The starting design is a 68-residue minibinder with no reliably predicted position on its target, a Flavobacteriaceae glycosyltransferase involved in cell wall biosynthesis.

Starting design: GEINFGGPDPRARALKEELYNVVVEMGPDSPKDEIAEKLREVAKKYGVKDFDKFIPNVFAVIEFLKEK

Target: MPQQKVLFIIPVYNEAKRIAVGAYQQAFVFYKNIDFVFINDASTDKTQEIIEGLANVYPNVFCIKNNINKGKAESIRKGVLEFLSDTYIYVGYLDADLATPFKEMVRLLNYATENPHKKIVMGARIKLIGNKVNRSLSRHYFGRIFATIVSQIVLKTPVYDTQCGAKILEVDLAKKLFKDPFYTKWLFDVELLLRFQKKDIQFANKIVEIPLNVWEEKGNSKIKAYDFFLIPFQIIKLYVNYQR

Computed backbone of the complex, before any changes:
């Protein structure tokens, strides 16, 4: 692979009890061409101490923090605006709980390298014979309903899993797509695709979804009732602000 | 000036590379006091003040290396 560097952005919020330090350390040592930046979204637990400890020792590990909680979308955007430079060719983001293991992120990265016309390479959480994609039944059905509505009504392009937290973007495109603040907390992944669609009429030919070989739901958290209730309003907000 | 170990400053990467190499070269079975002394030598080279507060982080890495 080329000697040029890749940036992985890892937003974190109150992950002290869940962060798999050993898995991170293995990745930091094994993937020397990848820089890892943690964006601490004003955690109230010991998250900052943990990620700062890693950043202080590993040469390819960095951390910055928000002064106040701004959400996952703005945390990733901060990572792009502050760390992305011309020394990188790709930028990716992934969930801190490693529901998408680093091996899967690197598989997406390798696809992007081998297929440079694809400017966004996205994981998809699809259960297939022979893979290890584990989702709770309720999360599966909700995710399918949501993705169907978004792909058919908002994007008008077939996307199976807009909300998968594993994406690789070509660096010049990422700079453009993350330039402006996002309108929504929970639908920024859709906003990235909408922003690309607006900038490039052939955007669908430059995006690929790849079924993940391994993905495991890590949290037990319930979807809060008011978060679920707000999603239709956020979909309307996207439709209004990203009209064609 | 003062180096932010987690920040984007290129000197931070260079410092961390040397610290990491001390840990890897000496190995996980080396006495902690000998490792700490070598780390302090690197920190002094880069002009880092109050380096001892970072030594627990280094020993956390040593524990990881013992597990392979």
């Amino acid at each position: 692979m080329p000697q040029q560097k890749v940036l992985f952005i890892i937003p974190v919020y109150n992950e002290a009890k869940r962060i798999a330090v050993g898995a991170y350390q293995q990745a930091f040592v094994f993937y020397k061409n990848i820089d890892f930046v943690f964006i601490n979204d004003a955690s109230t637990d010991k998250t900052q101490e943990i990620i700062e400890g890693l950043a202080n020792v590993y040469p390819n590990v960095f951390c910055i923090k928000n002064n106040i909680n701004k959400g996952k979308a703005e945390s990733i955007r901060k990572g792009v605006l502050e760390f992305l430079s011309d020394t990188y060719i790709y930028v990716g983001y992934l969930d801190a709980d490693l529901a998408t293991p680093f091996k899967e992120m690197v598989r997406l990265l390798n696809y992007a390298t081998e297929n440079p016309h694809k400017k966004i390479v996205m994981g998809a959480r699809i259960k297939l014979i022979g893979n290890k994609v584990n989702r709770s039944l309720s999360r599966h059905y909700f995710g399918r309903i949501f993705a169907t509505i978004v792909s058919q009504i908002v994007l008008k392009t077939p996307v199976y899993d807009t909300q998968c937290g594993a994406k690789i973007l070509e660096v010049d495109l990422a700079k453009k797509l993350f330039k402006d603040p996002f309108y929504t907390k929970w639908l920024f992944d859709v906003e990235l695709l909408l922003r690309f669609q607006k900038k490039d009429i052939q955007f669908a030919n430059k995006i690929v979804e790849i079924p993940l070989n391994v993905w495991e739901e890590k949290g037990n958290s319930k979807i809060k009732a008011y978060d679920f209730f707000l999603i239709p309003f956020q979909i309307i907000k996207l439709y209004v602000n990203y009209q064609r | 000036g003062e180096i932010n170990f987690g920040g984007p400053d290129p000197r931070a990467r260079a410092l961390k590379e040397e610290l990491y190499n001390v840990v890897v070269e000496m190995g996980p079975d080396s006495p902690k006091d000998e490792i700490a002394e070598k780390l302090r030598e690197v920190a002094k080279k880069y002009g880092v003040k109050d380096f001892d507060k970072f030594i627990p982080n280094v020993f956390a890495v040593i524990e990881f290396l013992k597990e392979k």

All structures and changes in binding described here are computed, not measured. Each mutant is made from the best design so far, called the parent, and compared with it.

## Mutant 1: K16R

Arginine replaces Lys16 in the binder's first helix, where the uncertain starting pose leaves the lysine's contacts unknown. When K16R is modeled, the complex with the target is destabilized. The mutant has no dependable pose either, so contacts cannot explain the result, but keeping the positive charge is evidently not enough. Lys16 stays.

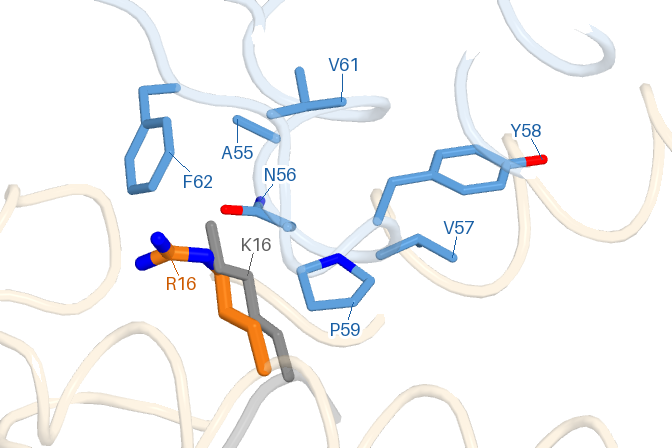
K16R, with the old side chain in gray, the new one in orange, and target residues including Ala55, Tyr58 and Val61 in blue. The close-ups each come from a single predicted structure, whose polar contacts are dashed; the description keeps to bonds found in a majority of the models.

## Mutant 2: K16W

The same lysine, still without assignable partners, becomes tryptophan. With K16W applied, predicted binding to the target is reduced. No trustworthy placement emerges. Exchanging a flexible, charged side chain for a bulky, neutral ring system may be the cost, and the parent is kept.

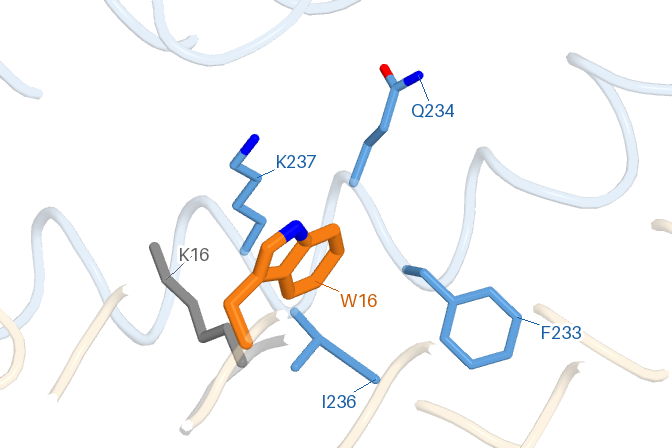
K16W near target Phe233, Gln234, Ile236 and Lys237, with the old binder laid onto the new pose.

## Mutant 3: F5R, K16L and E17D

Binder Phe5, in a loop, becomes arginine, while Lys16 and Glu17 in the first helix become leucine and aspartate. None has established contacts in the parent. Together, these changes are predicted to decrease the binder's affinity for the target. The pose remains uncertain, and the loss cannot be assigned to any one substitution. None is carried forward.

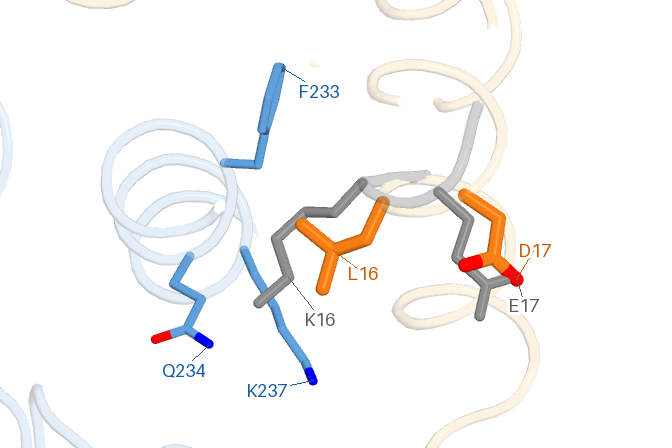
K16L and E17D near target Phe233, Gln234 and Lys237, with the old binder laid onto the new pose.

## Mutant 4: G6Y, G7W and K16V

The binder's loop residues Gly6 and Gly7 become tyrosine and tryptophan, and Lys16 becomes valine. Their original contacts are likewise unknown. Carrying these substitutions, the modeled complex appears less stable than the parent's. Its geometry is again unresolved. Large rings could restrict the loop, and valine suits helices poorly, but these effects cannot be separated. The starting design remains the parent.

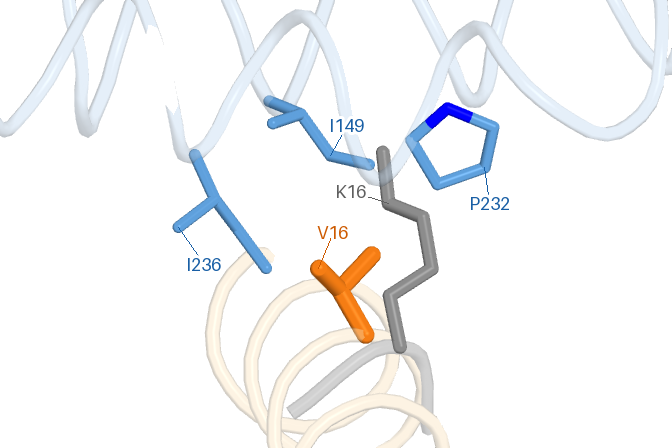
K16V near target Ile149, Pro232 and Ile236, with the old binder laid onto the new pose.

## Mutant 5: V61L

Leucine replaces Val61, a residue of the binder's third helix with no defined contacts. The computed verdict on V61L is improved binding. The binder now takes a well-defined position, with its Leu61 against target Val57 and Tyr58, where a helix gives way to a loop. Leucine reaches farther than valine and is more favorable in a helix, so it may both cover this hydrophobic patch and steady the binder. This mutant becomes the parent.

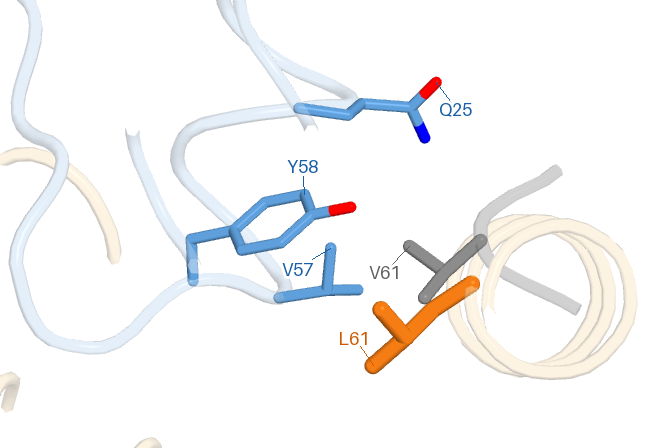
V61L beside target Gln25, Val57 and Tyr58.

## Mutant 6: F64V

Binder Phe64, a turn farther along the third helix, rests against Gln25 and Gln26 of a target helix and is changed to valine. When F64V is modeled, the complex is destabilized. Valine touches both glutamines and also target Val29, but binder Lys16 loses its hydrogen bond to the backbone of target Tyr58. The smaller side chain may let the binder shift, disturbing a distant contact. Phe64 is retained.

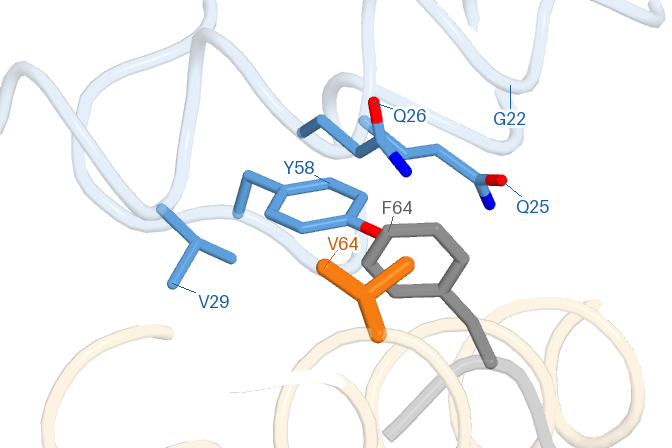
F64V with target residues including Gln25, Gln26 and Val29.

## Mutant 7: G6F

Phenylalanine replaces binder Gly6, whose backbone hydrogen-bonds to the backbone of Cys63 in a target strand. With G6F applied, binding to the target is expected to be reduced. The binder can no longer be placed reliably. Glycine's small size and flexibility probably let the loop approach the strand in a way that a bulky residue cannot. The parent keeps Gly6.

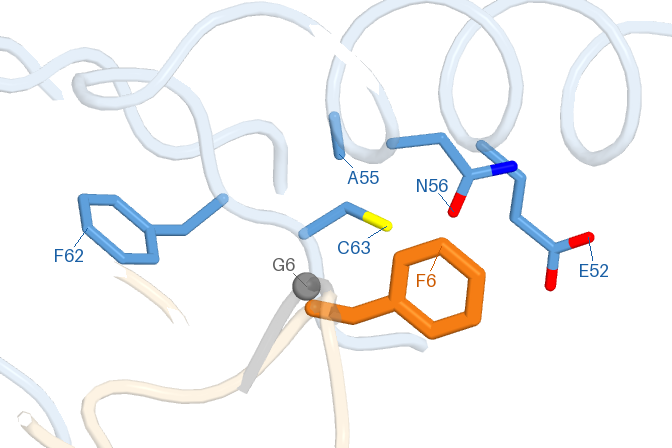
G6F with target residues including Asn56, Phe62 and Cys63.

## Mutant 8: K16E

In the parent, binder Lys16 hydrogen-bonds to the backbone of target Ala55, Tyr58 and Val61, and lies against target Asn56, Tyr58 and Pro59. Glutamate reverses its charge. Within the binder, the K16E change greatly decreases predicted affinity for the target. No clear pose survives. Lysine's ammonium group suits the carbonyl oxygens exposed at the end of a target helix, whereas a carboxylate cannot donate hydrogen bonds and probably repels them. The substitution is dropped.

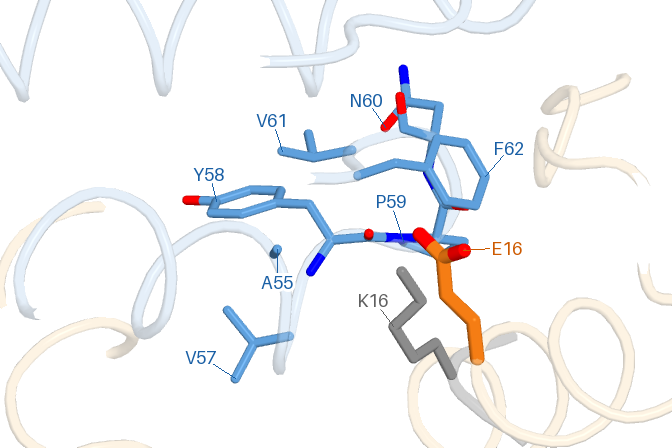
K16E laid onto the earlier design's pose, near target Ala55, Tyr58, Pro59 and Val61.

## Mutant 9: L61F

Binder Leu61, which sits against target Val57 and Tyr58, becomes phenylalanine. Carrying L61F, the modeled complex appears less stable than the parent's. The binder's placement becomes uncertain. Since both valine and phenylalanine fall behind leucine, the patch seems to select for shape as well as hydrophobicity, with valine too short and the ring perhaps too bulky. Leu61 stays.

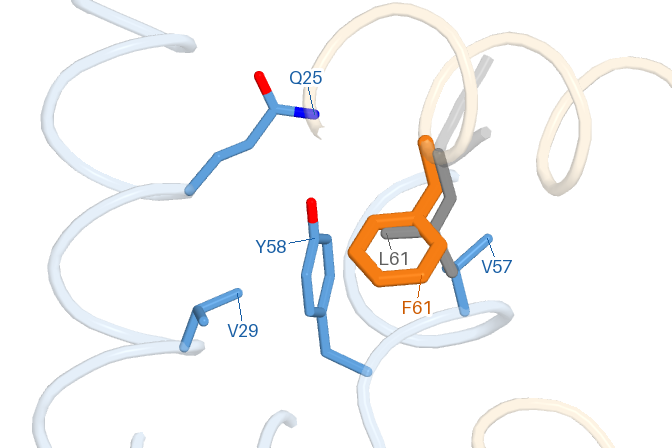
L61F beside target Gln25, Val29, Val57 and Tyr58.

## Mutant 10: F64L

Leucine replaces binder Phe64, the ring that lies on target Gln25 and Gln26. The computed verdict on F64L is sharply reduced binding. The mutant has no dependable pose. A broad, flat ring may cover the glutamines better than either aliphatic replacement, although the contacts do not explain why leucine costs more than valine. The parent is unchanged.

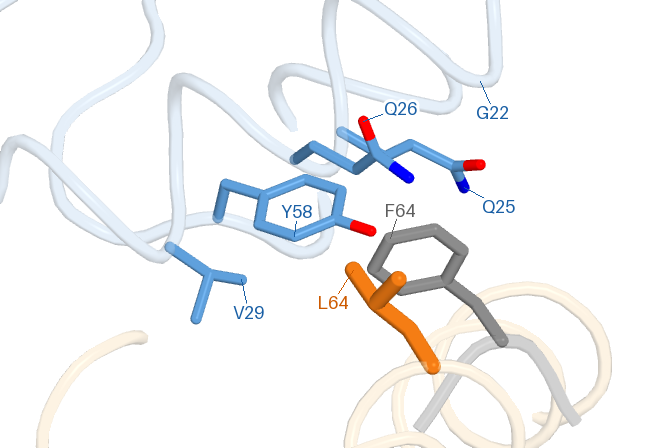
F64L with target residues including Gly22, Gln25 and Gln26.

## Mutant 11: G7S

Serine replaces Gly7, a binder loop residue that only grazes target Phe62 and Phe83. When G7S is modeled, the complex is strongly stabilized. Ser7 itself merely brushes those residues and target Cys63. Elsewhere, however, binder Tyr20 gains contact with target Tyr58, and binder Asn57 with target Asn56. Serine allows fewer backbone conformations than glycine, so it may order the loop and help the whole binder settle. G7S joins V61L in the new parent.

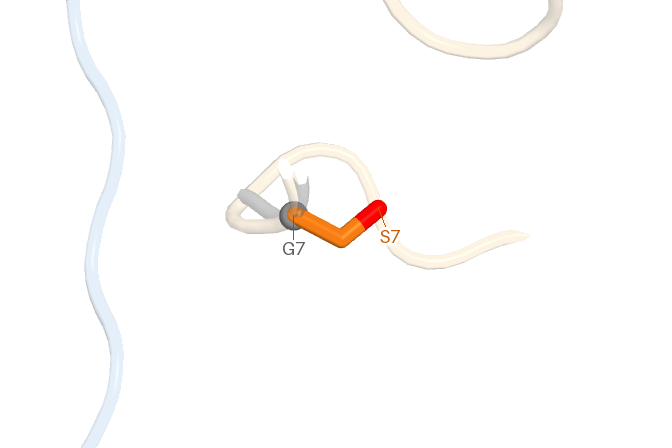
G7S, with no target residue close enough to be drawn.

## Mutant 12: R13I

Arg13, in the binder's first helix, forms a salt bridge with target Asp35 and leans on target Phe62, while lying near the like charge of target Lys5. It becomes isoleucine. With R13I applied, predicted binding is greatly reduced. Isoleucine still touches target Phe62, but the salt bridge is gone. Binder Lys16 also loses its hydrogen bond and packing with target Tyr58, and binder Asn57 parts from target Asn56. The charge pair probably anchors the helix and outweighs the nearby repulsion. Arg13 is kept.

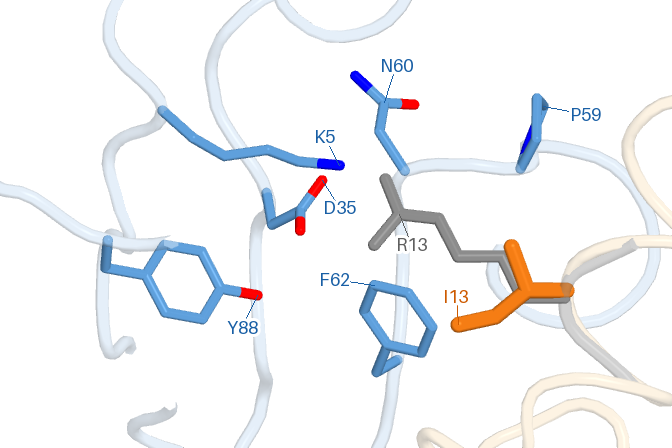
R13I with target residues including Lys5, Asp35 and Phe62.

## Mutant 13: Y20F

Tyr20, in the binder's first helix, lies against target Tyr58 and Pro59. Changing it to phenylalanine removes only the hydroxyl group. Within the binder, the Y20F change greatly decreases computed affinity for the target. Phe20 touches the same residues, so the contacts do not explain this large loss. The parent keeps its tyrosine.

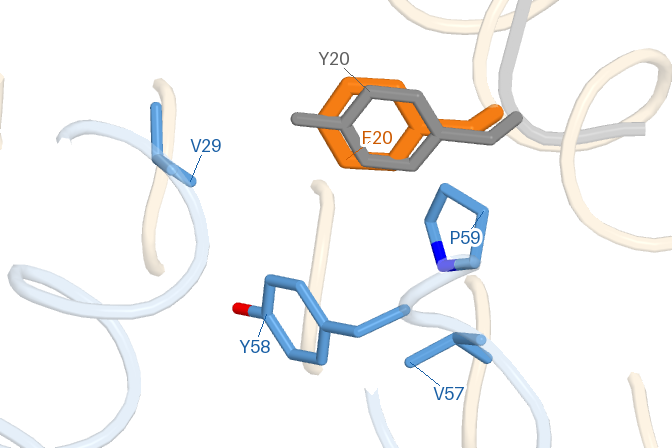
Y20F beside target Val29, Val57, Tyr58 and Pro59.

## Mutant 14: F64L with Ser7 present

Binder Phe64, still resting on target Gln25 and Gln26, becomes leucine in the parent that now contains Ser7. Carrying F64L, the modeled complex appears far less stable than the parent's. This time the pose is defined, and leucine reaches both glutamines. Binder Asn57 gains a hydrogen bond to the backbone of target Gly53 and contact with target Val57. However, target Tyr58 loses its hydrogen bond from binder Lys16 and its packing with binder Lys16 and Tyr20. As with valine, removing the ring seems to shift the binder at the expense of its first helix. Phe64 stays.

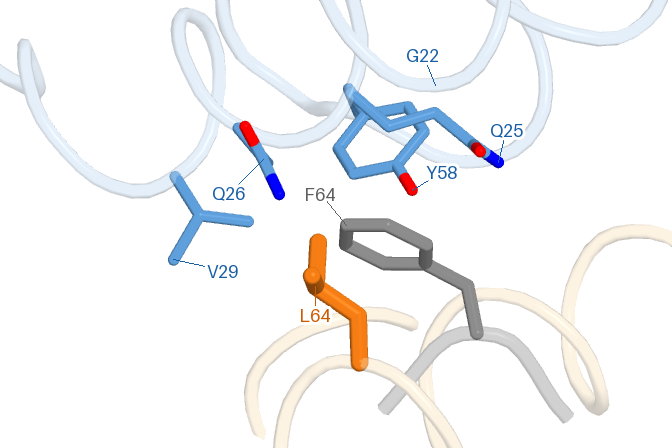
F64L near target Gln25, Gln26, Val29 and Tyr58.

## Mutant 15: P8G, Y20F and V58Y

Binder Pro8, a loop residue lying against target Phe83, becomes glycine. Binder Tyr20, on target Tyr58 and Pro59, becomes phenylalanine. Binder Val58, in the third helix and scarcely reaching target Val57, becomes tyrosine. The computed verdict on this combination is improved binding.

Gly8 only skims target Phe62 and Phe83, and Phe20 keeps the partners that tyrosine had. The binder's new Tyr58 presses against target Val57 and hydrogen-bonds to the backbone of target Asn56, a plausible benefit of its longer reach. Because Y20F alone is strongly unfavorable in the same parent, the gain presumably depends on P8G, V58Y or both, but neither is tested separately. All three substitutions pass into the new parent.

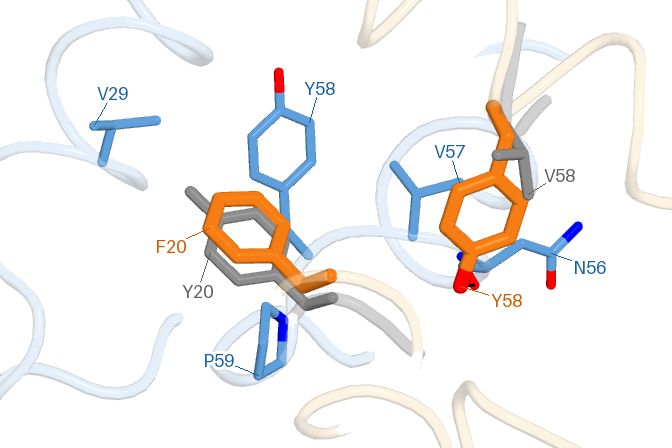
Y20F and V58Y with target residues including Asn56, Val57, Tyr58 and Pro59.

## Mutant 16: K16H

Histidine replaces binder Lys16, which still hydrogen-bonds to the backbone of target Ala55, Tyr58 and Val61. When K16H is modeled, the complex is severely destabilized. The binder loses its defined position. Histidine is shorter, stiffer and mostly neutral, so it probably cannot bridge these carbonyls. Taken with the earlier substitutions here, including arginine, this suggests a need for lysine's particular combination of reach and a compact positive tip. Lys16 is retained.

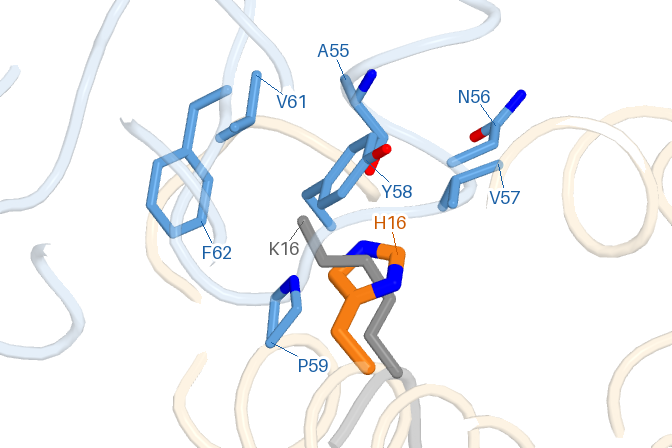
K16H near target Ala55, Asn56, Tyr58, Pro59 and Val61.

## Mutant 17: F5I

Binder Phe5, a loop residue resting on target Asn56, becomes isoleucine. Within the binder, the F5I change decreases predicted affinity for the target. Isoleucine touches the same asparagine, so the contacts alone give no reason, though a flat ring may cover the amide better than a branched chain does. The substitution is not adopted.

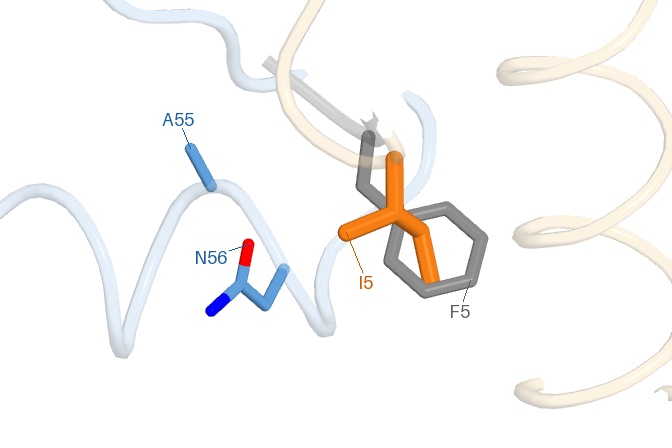
F5I beside target Ala55 and Asn56.

## The resulting design and its interface

The best design overall is mutant 15, which carries G7S, P8G, Y20F, V58Y and V61L. It has a well-defined modeled interface and is predicted to bind far better than the starting design.

Final design: GEINFGSGDPRARALKEELFNVVVEMGPDSPKDEIAEKLREVAKKYGVKDFDKFIPNYFALIEFLKEK

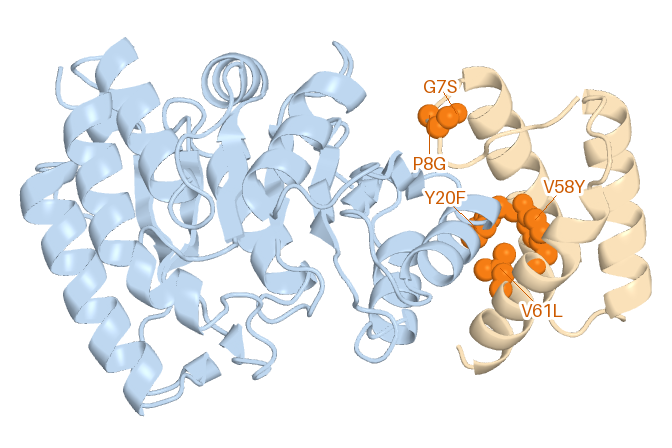
The whole final complex, with the target in pale blue, the binder in pale orange, and side chains that differ from the start as orange spheres.

The predictions favor a binder that grips the target's helix end and adjoining loop, from Ala55 to Val61. In the binder's first helix, they call for lysine at position 16 to meet the backbone carbonyls and arginine at 13 to pair with target Asp35. An aromatic ring at 20 covers target Tyr58 and Pro59, with phenylalanine faring well only alongside P8G and V58Y.

In the binder's third helix, they favor leucine at 61 against target Val57 and Tyr58, and phenylalanine at 64 across target Gln25 and Gln26. Binder Phe54, Asn57 and Tyr58 also gather around target Asn56, although their individual contributions are untested. In the binder's loop, the preference is for phenylalanine at 5, glycine at 6 for backbone pairing with target Cys63, and serine at 7.

The changes to avoid, by these predictions, are replacing the binder's Lys16, removing the charge at 13, adding bulk at 6, exchanging the rings at 5 or 64 for aliphatic side chains, and placing a shorter or bulkier residue than leucine at 61.